# Nanobody design review: Erwiniaceae lysozyme

Target, a lysozyme from Erwiniaceae: MGYGYLIRNASEFEEYKNGISVTQADSLFRKVLVMYENAVKKFVKVNLTQSQFDALTILCYNIGIGNDSRGFGGSTVVKIINGESTGNLDSAWKAWNKSQGSVSSGLMKRRETELKIYYKADYTRL

Starting nanobody, numbered sequentially: QVQLQESGGGLVQPGGSLRLSCIASGRTLSTFAMGWFRQVPGKERTFVSGIEWREGNTYYVNSVKGRFTISRDRAKNTVYLQMNSLKPEDTAVYYCAAFLIIRSPFYWGQGTQVTVSS

Backbone model:
Amino acid sequence: MGYGYLIRNASEFEEYKNGISVTQADSLFRKVLVMYENAVKKFVKVNLTQSQFDALTILCYNIGIGNDSRGFGGSTVVKIINGESTGNLDSAWKAWNKSQGSVSSGLMKRRETELKIYYKADYTRL
Amino acid sequence: QVQLQESGGGLVQPGGSLRLSCIASGRTLSTFAMGWFRQVPGKERTFVSGIEWREGNTYYVNSVKGRFTISRDRAKNTVYLQMNSLKPEDTAVYYCAAFLIIRSPFYWGQGTQVTVSS
């Protein structure tokens, strides 16, 4: 579904013979975004507030959708939220902080920003 | 909160090339895609090309595919549009745009003029 959807979205932009308006471009890009939102709905089995959903969607985008064993879907973050693992959610979230094997201060700042949204609905750093 | 600054516009002959750049600053952490729109006086702004920031998938309107190439340098927060085989109908103001993943409209730059004329 997601893989074929991405290929189809690229083709869809090219089908507009008379140009693509701002509104049409917005709709096309939102179709691409939907796959990350759907991944959150698929893997997270508990009710979420809007800010929790938004934070998880951003995390999913940044670390990749994955599957039951990799990426967002296989993450300790998802397992803790679902009640399938114990541990500190903050630490599990912040563990997604490496680029090329080294801790990235940029990725750490991203994780911190996402957690402010998750816990406090604080979008001011976004 | 995202600020976009375009450069690289100018006057060029048909068949010529230009390279547009757009540097993003401010809070860019939720940028899903960046790209380019263009506008001719009296008409609405229309999409030219876009690129997904993380995955690098590219998108083109049919009239520019094969002639224009979009790319990005994530370290520099910059998106580029290489425009080859330019035609008079490519004459427009080109606007850089950022599409954010959550709860934002498009963010826009100030625009850069491209004029293709003999």
């Amino acid at each position: 579904m997601g893989y074929g959807y991405l290929i189809r979205n690229a083709s869809e932009f090219e089908e507009y013979k008379n140009g693509i308006s701002v509104t049409q471009a917005d709709s096309l890009f939102r179709k691409v975004l939907v796959m990350y939102e759907n991944a959150v709905k698929k893997f997270v089995k508990v009710n979420l507030t809007q800010s929790q959903f938004d934070a998880l969607t951003i995390l999913c985008y940044n670390i990749g959708i994955g599957n039951d064993s990799r990426g967002f879907g296989g993450s300790t973050v998802v397992k803790i939220i679902n009640g399938e693992s114990t541990g500190n959610l903050d630490s599990a979230w912040k563990a997604w902080n490496k680029s090329q094997g080294s801790v990235s201060s940029g990725l750490m700042k991203r994780r911190e920003t996402e957690l402010k949204i998750y816990y406090k609905a604080d979008y001011t750093r976004l | 909160q995202v600020q976009l600054q375009e450069s690289g516009g100018g006057l060029v002959q048909p068949g010529g090339s230009l390279r547009l750049s757009c540097i993003a600053s401010g809070r860019t952490l939720s940028t899903f895609a960046m790209g380019w729109f263009r506008q001719v006086p009296g008409k609405e702004r229309t999409f030219v090309s876009g690129i997904e920031w993380r995955e690098g998938n590219t998108y083109y309107v049919n009239s520019v595919k094969g002639r224009f190439t979009i790319s990005r340098d994530r370290a520099k927060n910059t998106v580029y549009l290489q425009m080859n085989s330019l035609k008079p109908e490519d004459t427009a103001v080109y606007y850089c745009a950022a599409f954010l993943i959550i709860r934002s409209p498009f963010y826009w730059g100030q625009g850069t003029q491209v004029t293709v004329s003999s």

All structures and binding outcomes here are computed predictions, with no affinity measurements behind them.

## Arg27Leu and Arg54Lys

With Arg27Leu in CDR1 and Arg54Lys in CDR2, predicted binding is about unchanged, so the starting design remains the incumbent. Leu27 gives up arginine's contacts with the target's C-terminal tail, including a hydrogen bond to the Thr124 backbone. Lys54 still bonds to the backbone of target Tyr61 and Asn62, suggesting that either basic side chain can serve there.

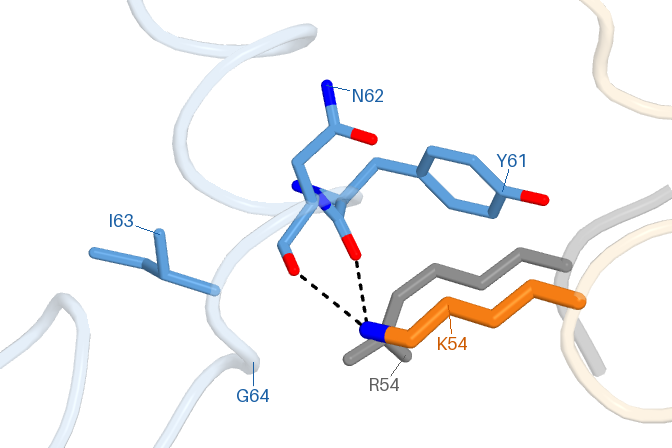
Arg54Lys beside target Tyr61 and Asn62, with the old side chain gray, the new one orange and target residues blue. These views use one predicted model apiece and draw its polar contacts as dashes; the text follows the consensus of the predictions, so the two can differ.

## Phe32Leu, Asn57Lys and Pro105Arg

Phe32Leu, Asn57Lys and Pro105Arg, one in each CDR, give a better predicted binder that becomes the incumbent. Leu32 keeps phenylalanine's contacts with target Val32, Leu33, Tyr36 and Tyr61, and may fit this hydrophobic patch more easily. Lys57 only grazes target Asn9 and Ala10, as Arg105 does target Asp26. No single substitution can take the credit.

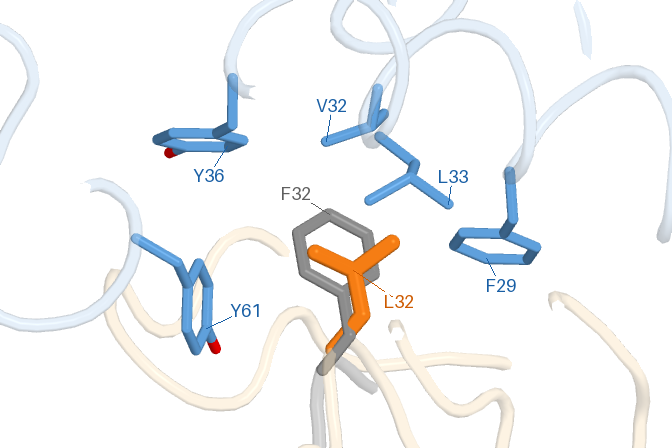
Phe32Leu among target Val32, Leu33, Tyr36 and Tyr61.

## Tyr59Lys, Phe99Ile and Ile102Thr

Combining Tyr59Lys in CDR2 with Phe99Ile and Ile102Thr in CDR3 yields a far poorer predicted binder. Lys59 loses target Ala10 and Phe29, Ile99 loses target Asp26 and Phe29, and Thr102 loses target Asp54 and Tyr123. Each replacement is smaller or more polar, and together they probably leave the target's helices less well covered.

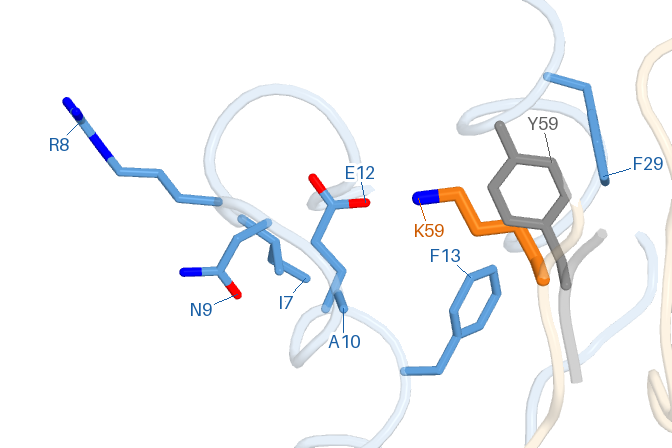
Tyr59Lys near target Ala10, Phe13 and Phe29.

## Leu32Phe and Glu55Asp

The reversion Leu32Phe, paired with Glu55Asp in CDR2, underperforms the incumbent in silico. The restored ring reaches target Phe29 but leaves Leu33 and Tyr36, while the shorter Asp55 loses a faint contact with target Tyr36. This fits a preference for leucine at binder position 32, although Asp55 may contribute.

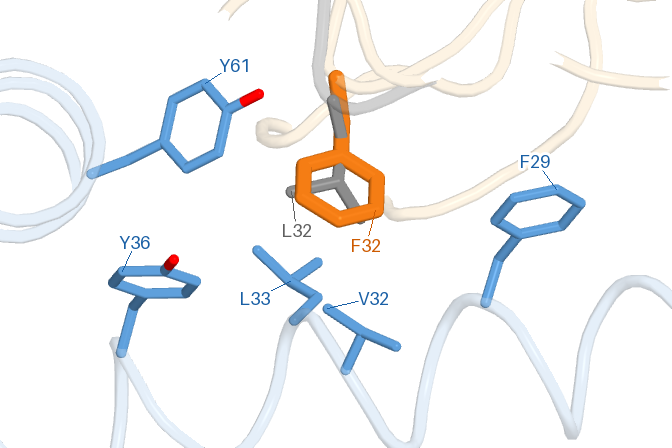
Leu32Phe with target Phe29, Leu33, Tyr36 and Tyr61.

## Arg27Lys and Leu29Ile

The CDR1 substitutions Arg27Lys and Leu29Ile roughly match the incumbent in silico and are not kept. Lys27 loses the hydrogen bond to target Thr124 and sits near the like charge of target Arg125. Ile29 preserves leucine's packing against target Arg110, Thr113 and Leu126 and adds Ile58, so either aliphatic side chain appears acceptable.

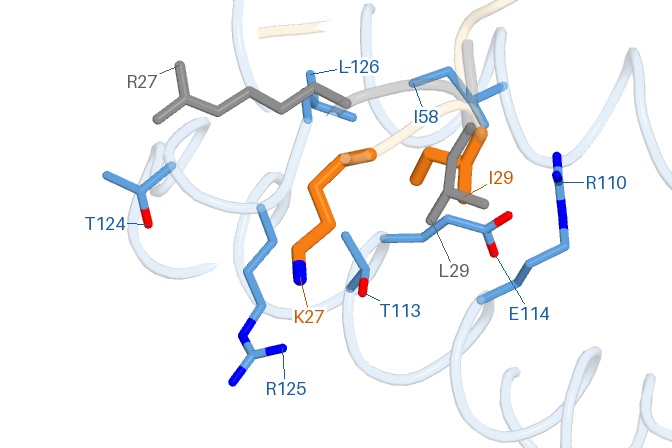
Leu29Ile and Arg27Lys beside target Arg110, Thr113, Arg125 and Leu126.

## Trp53Phe, Thr58Ile and Ile101Thr

A candidate carrying Trp53Phe and Thr58Ile in CDR2 and Ile101Thr in CDR3 is a poorer predicted binder. Both CDR2 positions start with only marginal contacts, and Phe53 gains a backbone hydrogen bond to target Tyr61. Thr101 keeps target Leu33 and Tyr61 but no longer reaches Ile58. A short, polar side chain plausibly suits this hydrophobic cluster less well.

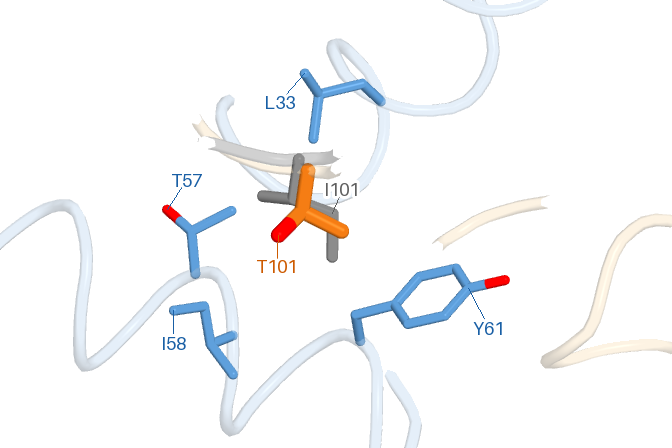
Ile101Thr among target Leu33, Ile58 and Tyr61.

## Ser30Ile and Tyr59Leu

Ser30Ile in CDR1 and Tyr59Leu in CDR2 together outperform the incumbent in silico and are carried forward. Ile30 meets the same target residues as serine, Ile58 and Leu126, but offers them more nonpolar surface. Leu59 keeps target Ala10 and trades Phe13 and Phe29 for Ile7. Binder Glu52 also gains a hydrogen bond to target Tyr61. Better hydrophobic matching at either substituted site could explain the gain.

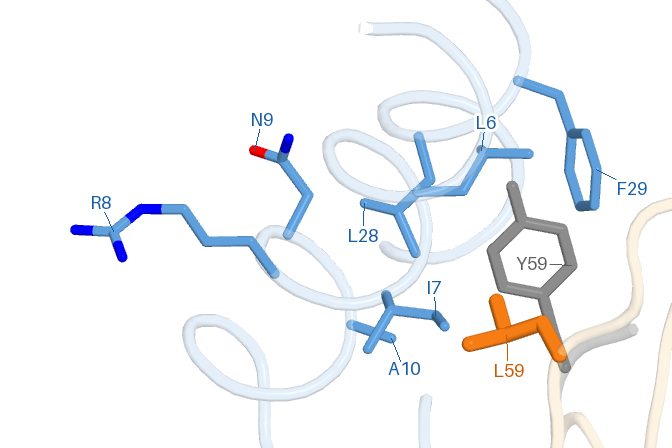
Tyr59Leu near target Ile7, Ala10 and Phe29.

## Arg27Phe and Thr31Lys

Arg27Phe with Thr31Lys, both in CDR1, makes a much poorer predicted binder. Neither new residue holds a steady contact: position 27 loses its backbone bond to target Leu126, and position 31 its light touch on target Tyr61. Binder Leu29 also comes away from target Arg110 and Thr113, suggesting a wider disturbance of the loop.

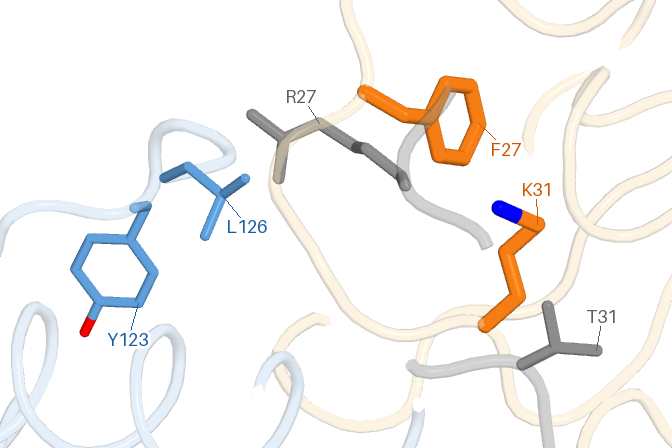
Arg27Phe and Thr31Lys with target Tyr123 and Leu126.

## Thr28Trp and Ile102Asp

The candidate with Thr28Trp in CDR1 and Ile102Asp in CDR3 underperforms heavily in silico. Ile102 rests against target Asp54 and Ile58, whereas aspartate only skims Ile58. A carboxylate is probably unwelcome between acidic and hydrophobic neighbors. Position 28, previously peripheral, gains a backbone bond to target Arg125, but binder Leu29 loses its hold on target Arg110.

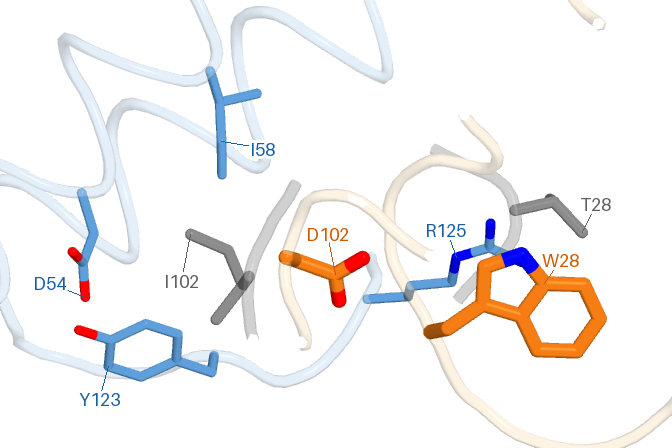
Ile102Asp and Thr28Trp with target Asp54, Ile58 and Arg125.

## Ile30Trp and Arg54Met

Ile30Trp and Arg54Met produce a far poorer predicted binder. Trp30 keeps target Ile58 but exchanges Leu126 for Ile117 and Tyr123, and binder Arg27 loses its backbone bond to target Leu126. Met54 still lies against target Tyr61, without arginine's hydrogen bonds. Both excess bulk near the target's tail and the missing donor may matter.

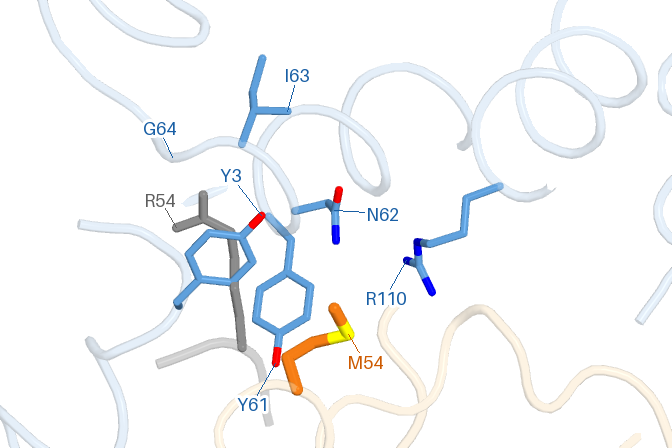
Arg54Met beside target Tyr61 and Asn62.

## Arg103Gly and Ser104Ala

Arg103Gly and Ser104Ala, adjacent in CDR3, outperform the incumbent in silico, and both are kept. Position 103 has no stable target contact before or after. Ala104 retains the backbone hydrogen bond to target Arg30 while dropping serine's side-chain bond. The contacts do not explain the gain; an easier loop conformation or less positive charge near target Arg30 might.

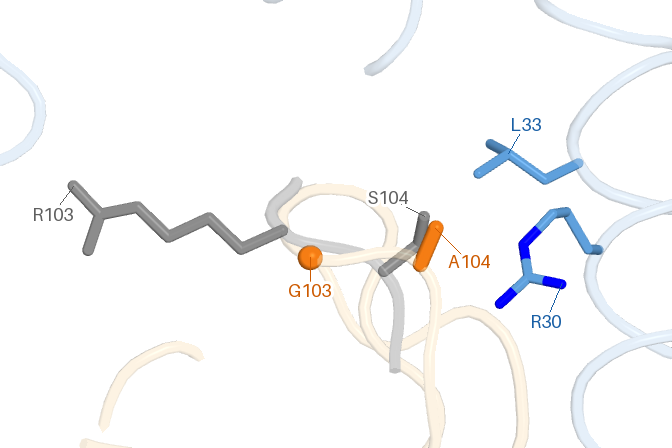
Ser104Ala and Arg103Gly near target Arg30 and Leu33.

## Ile30Lys and Ile101Val

Ile30Lys plus Ile101Val underperforms the new incumbent by a wide margin in silico. Lys30 abandons target Ile58 and Leu126. Val101 keeps target Leu33 and Tyr61 but falls short of Ile58, as threonine does, so reach may matter here as well as hydrophobicity. Uncovering target Ile58 from both CDR1 and CDR3 is a likely cost.

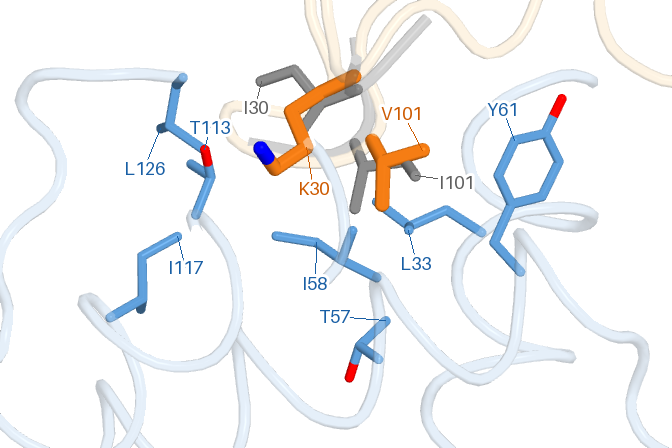
Ile101Val and Ile30Lys around target Leu33, Ile58, Tyr61 and Leu126.

## Ile30Trp, Lys57Thr and Thr58Ile

Ile30Trp, now accompanied by Lys57Thr and Thr58Ile in CDR2, gives a poorer predicted binder. Tryptophan again swaps target Leu126 for Ile117 and Tyr123. Position 57 moves from target Tyr3 to Leu6, and position 58 loses a glancing contact with target Ile7. The result is consistent with a size limit at binder position 30, though tryptophan is not tested alone.

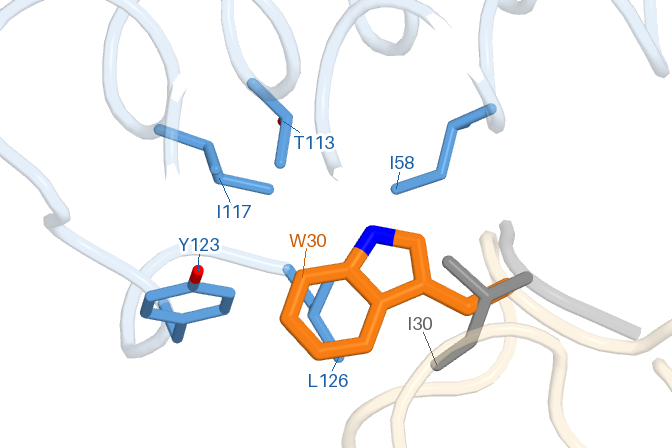
Ile30Trp among target Ile58, Ile117, Tyr123 and Leu126.

## Phe99Leu and Ala104Ser

With Phe99Leu and the reversion Ala104Ser in CDR3, the candidate is a much poorer predicted binder. Phe99 spans target Asp26, Phe29, Arg30 and Leu33 along a helix face, while leucine reaches only Phe29 and Arg30. Isoleucine also shrinks this footprint, which argues for the broad aromatic ring. Ser104 merely brushes target Arg30, whose hydrogen bond passes to the backbone of binder Gly103.

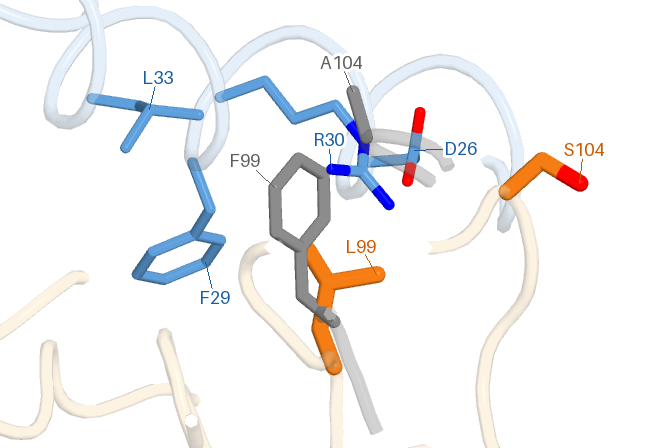
Phe99Leu and Ala104Ser beside target Asp26, Phe29, Arg30 and Leu33.

## Thr31Gln and Ala33Asp

The CDR1 pair Thr31Gln and Ala33Asp underperforms severely in silico. Ala33 sits against target Phe29, but aspartate instead bonds to the target's N-terminal backbone and Tyr61, and the nanobody shifts position. Gln31, like threonine, makes only light contacts, and binder Ile30 loses target Ile58. The new hydrogen bonds may reflect a rearrangement that avoids burying a charge against an aromatic ring.

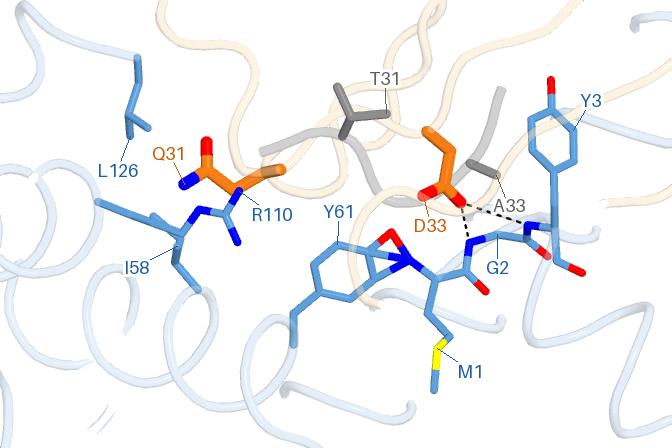
Ala33Asp and Thr31Gln with target Met1, Gly2, Tyr3 and Tyr61.

## Glu52Asn, Arg54Ala and Arg105Thr

Glu52Asn and Arg54Ala in CDR2, with Arg105Thr in CDR3, make a poorer predicted binder. Asn52 loses glutamate's hydrogen bond and packing with target Tyr61. Ala54 keeps its own backbone bond to that tyrosine but cannot replace arginine's side-chain bond. Thr105 stays as peripheral as arginine, so the thinner polar network around target Tyr61 is the likelier cause.

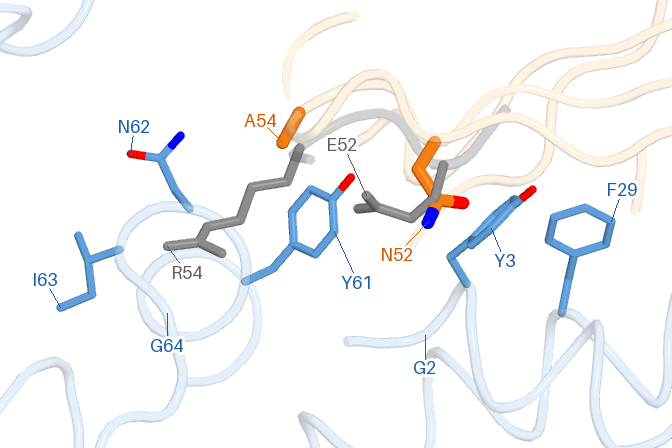
Arg54Ala and Glu52Asn near target Tyr3, Tyr61 and Asn62.

## Leu32Phe, Gly103Arg and Ala104Arg

Leu32Phe, Gly103Arg and Ala104Arg together greatly underperform the incumbent in silico. Phe32 adds target Phe29 but loses its backbone bond to target Tyr61, and Arg103, like glycine, finds no steady partner. Arg104 forms a salt bridge with target Glu37 yet brings its charge close to target Arg30. Repulsion and a poorer fit at binder position 32 may outweigh that bridge.

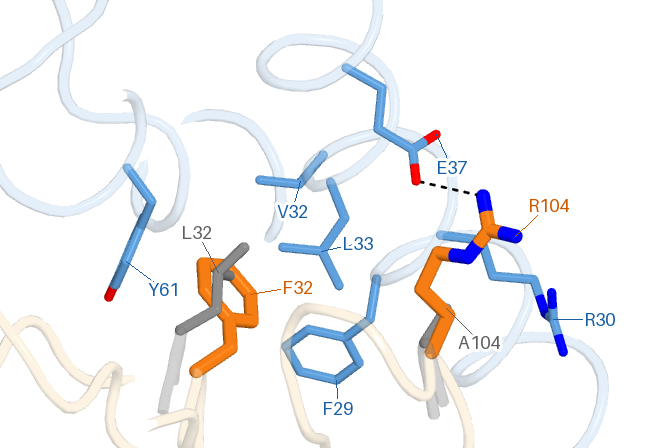
Leu32Phe and Ala104Arg with target Phe29, Arg30, Glu37 and Tyr61.

## The resulting design

The best design carries Ser30Ile, Phe32Leu, Asn57Lys, Tyr59Leu, Arg103Gly, Ser104Ala and Pro105Arg. It is a far better predicted binder than the starting nanobody, and its interface is modelled with confidence.

Final sequence: QVQLQESGGGLVQPGGSLRLSCIASGRTLITLAMGWFRQVPGKERTFVSGIEWREGKTLYVNSVKGRFTISRDRAKNTVYLQMNSLKPEDTAVYYCAAFLIIGARFYWGQGTQVTVSS

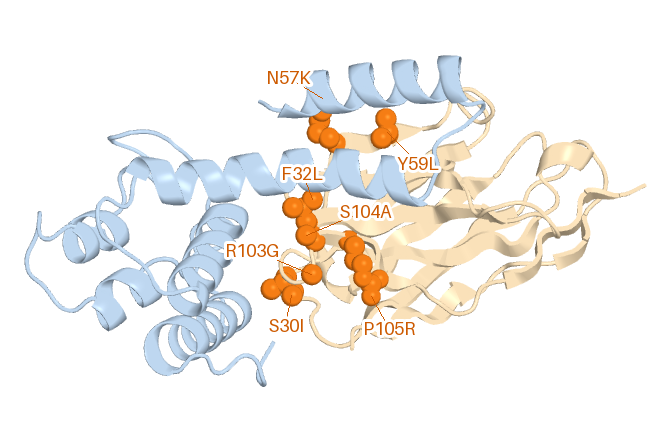
The final complex, with the target pale blue, the binder pale orange and side chains that differ from the start as orange spheres.

## What the predictions favor

Because every candidate combines substitutions, preferences at single positions are inferences. The predictions favor closely fitted nonpolar side chains over target Phe29, Leu33, Ile58 and Tyr61. On the binder, that means medium aliphatic residues at Ile30, Leu32, Ile101 and Ile102, a small Ala33 and an aromatic Phe99. Binder Leu29 and Leu59 extend the packing to target Thr113 and Ile7 respectively. Framework Phe37, Arg45, Phe47 and Trp108 cover the target around Ile20, Val22 and Ala25, but remain untested.

Around this core, the predictions favor hydrogen bonds to target Tyr61 from binder Glu52 and a basic residue at 54, along with small residues at 103 and 104. Binder position 27 appears to tolerate leucine or lysine.

They disfavor charge at binder positions 30, 33 and 102, aromatic bulk at 30 and 32, smaller or more polar side chains at 99, 101 and 102, and arginine at 104 beside target Arg30. Both candidates that replace binder Thr31 also fare much worse. In these models, an added hydrogen bond or salt bridge does not make up for disturbing the core.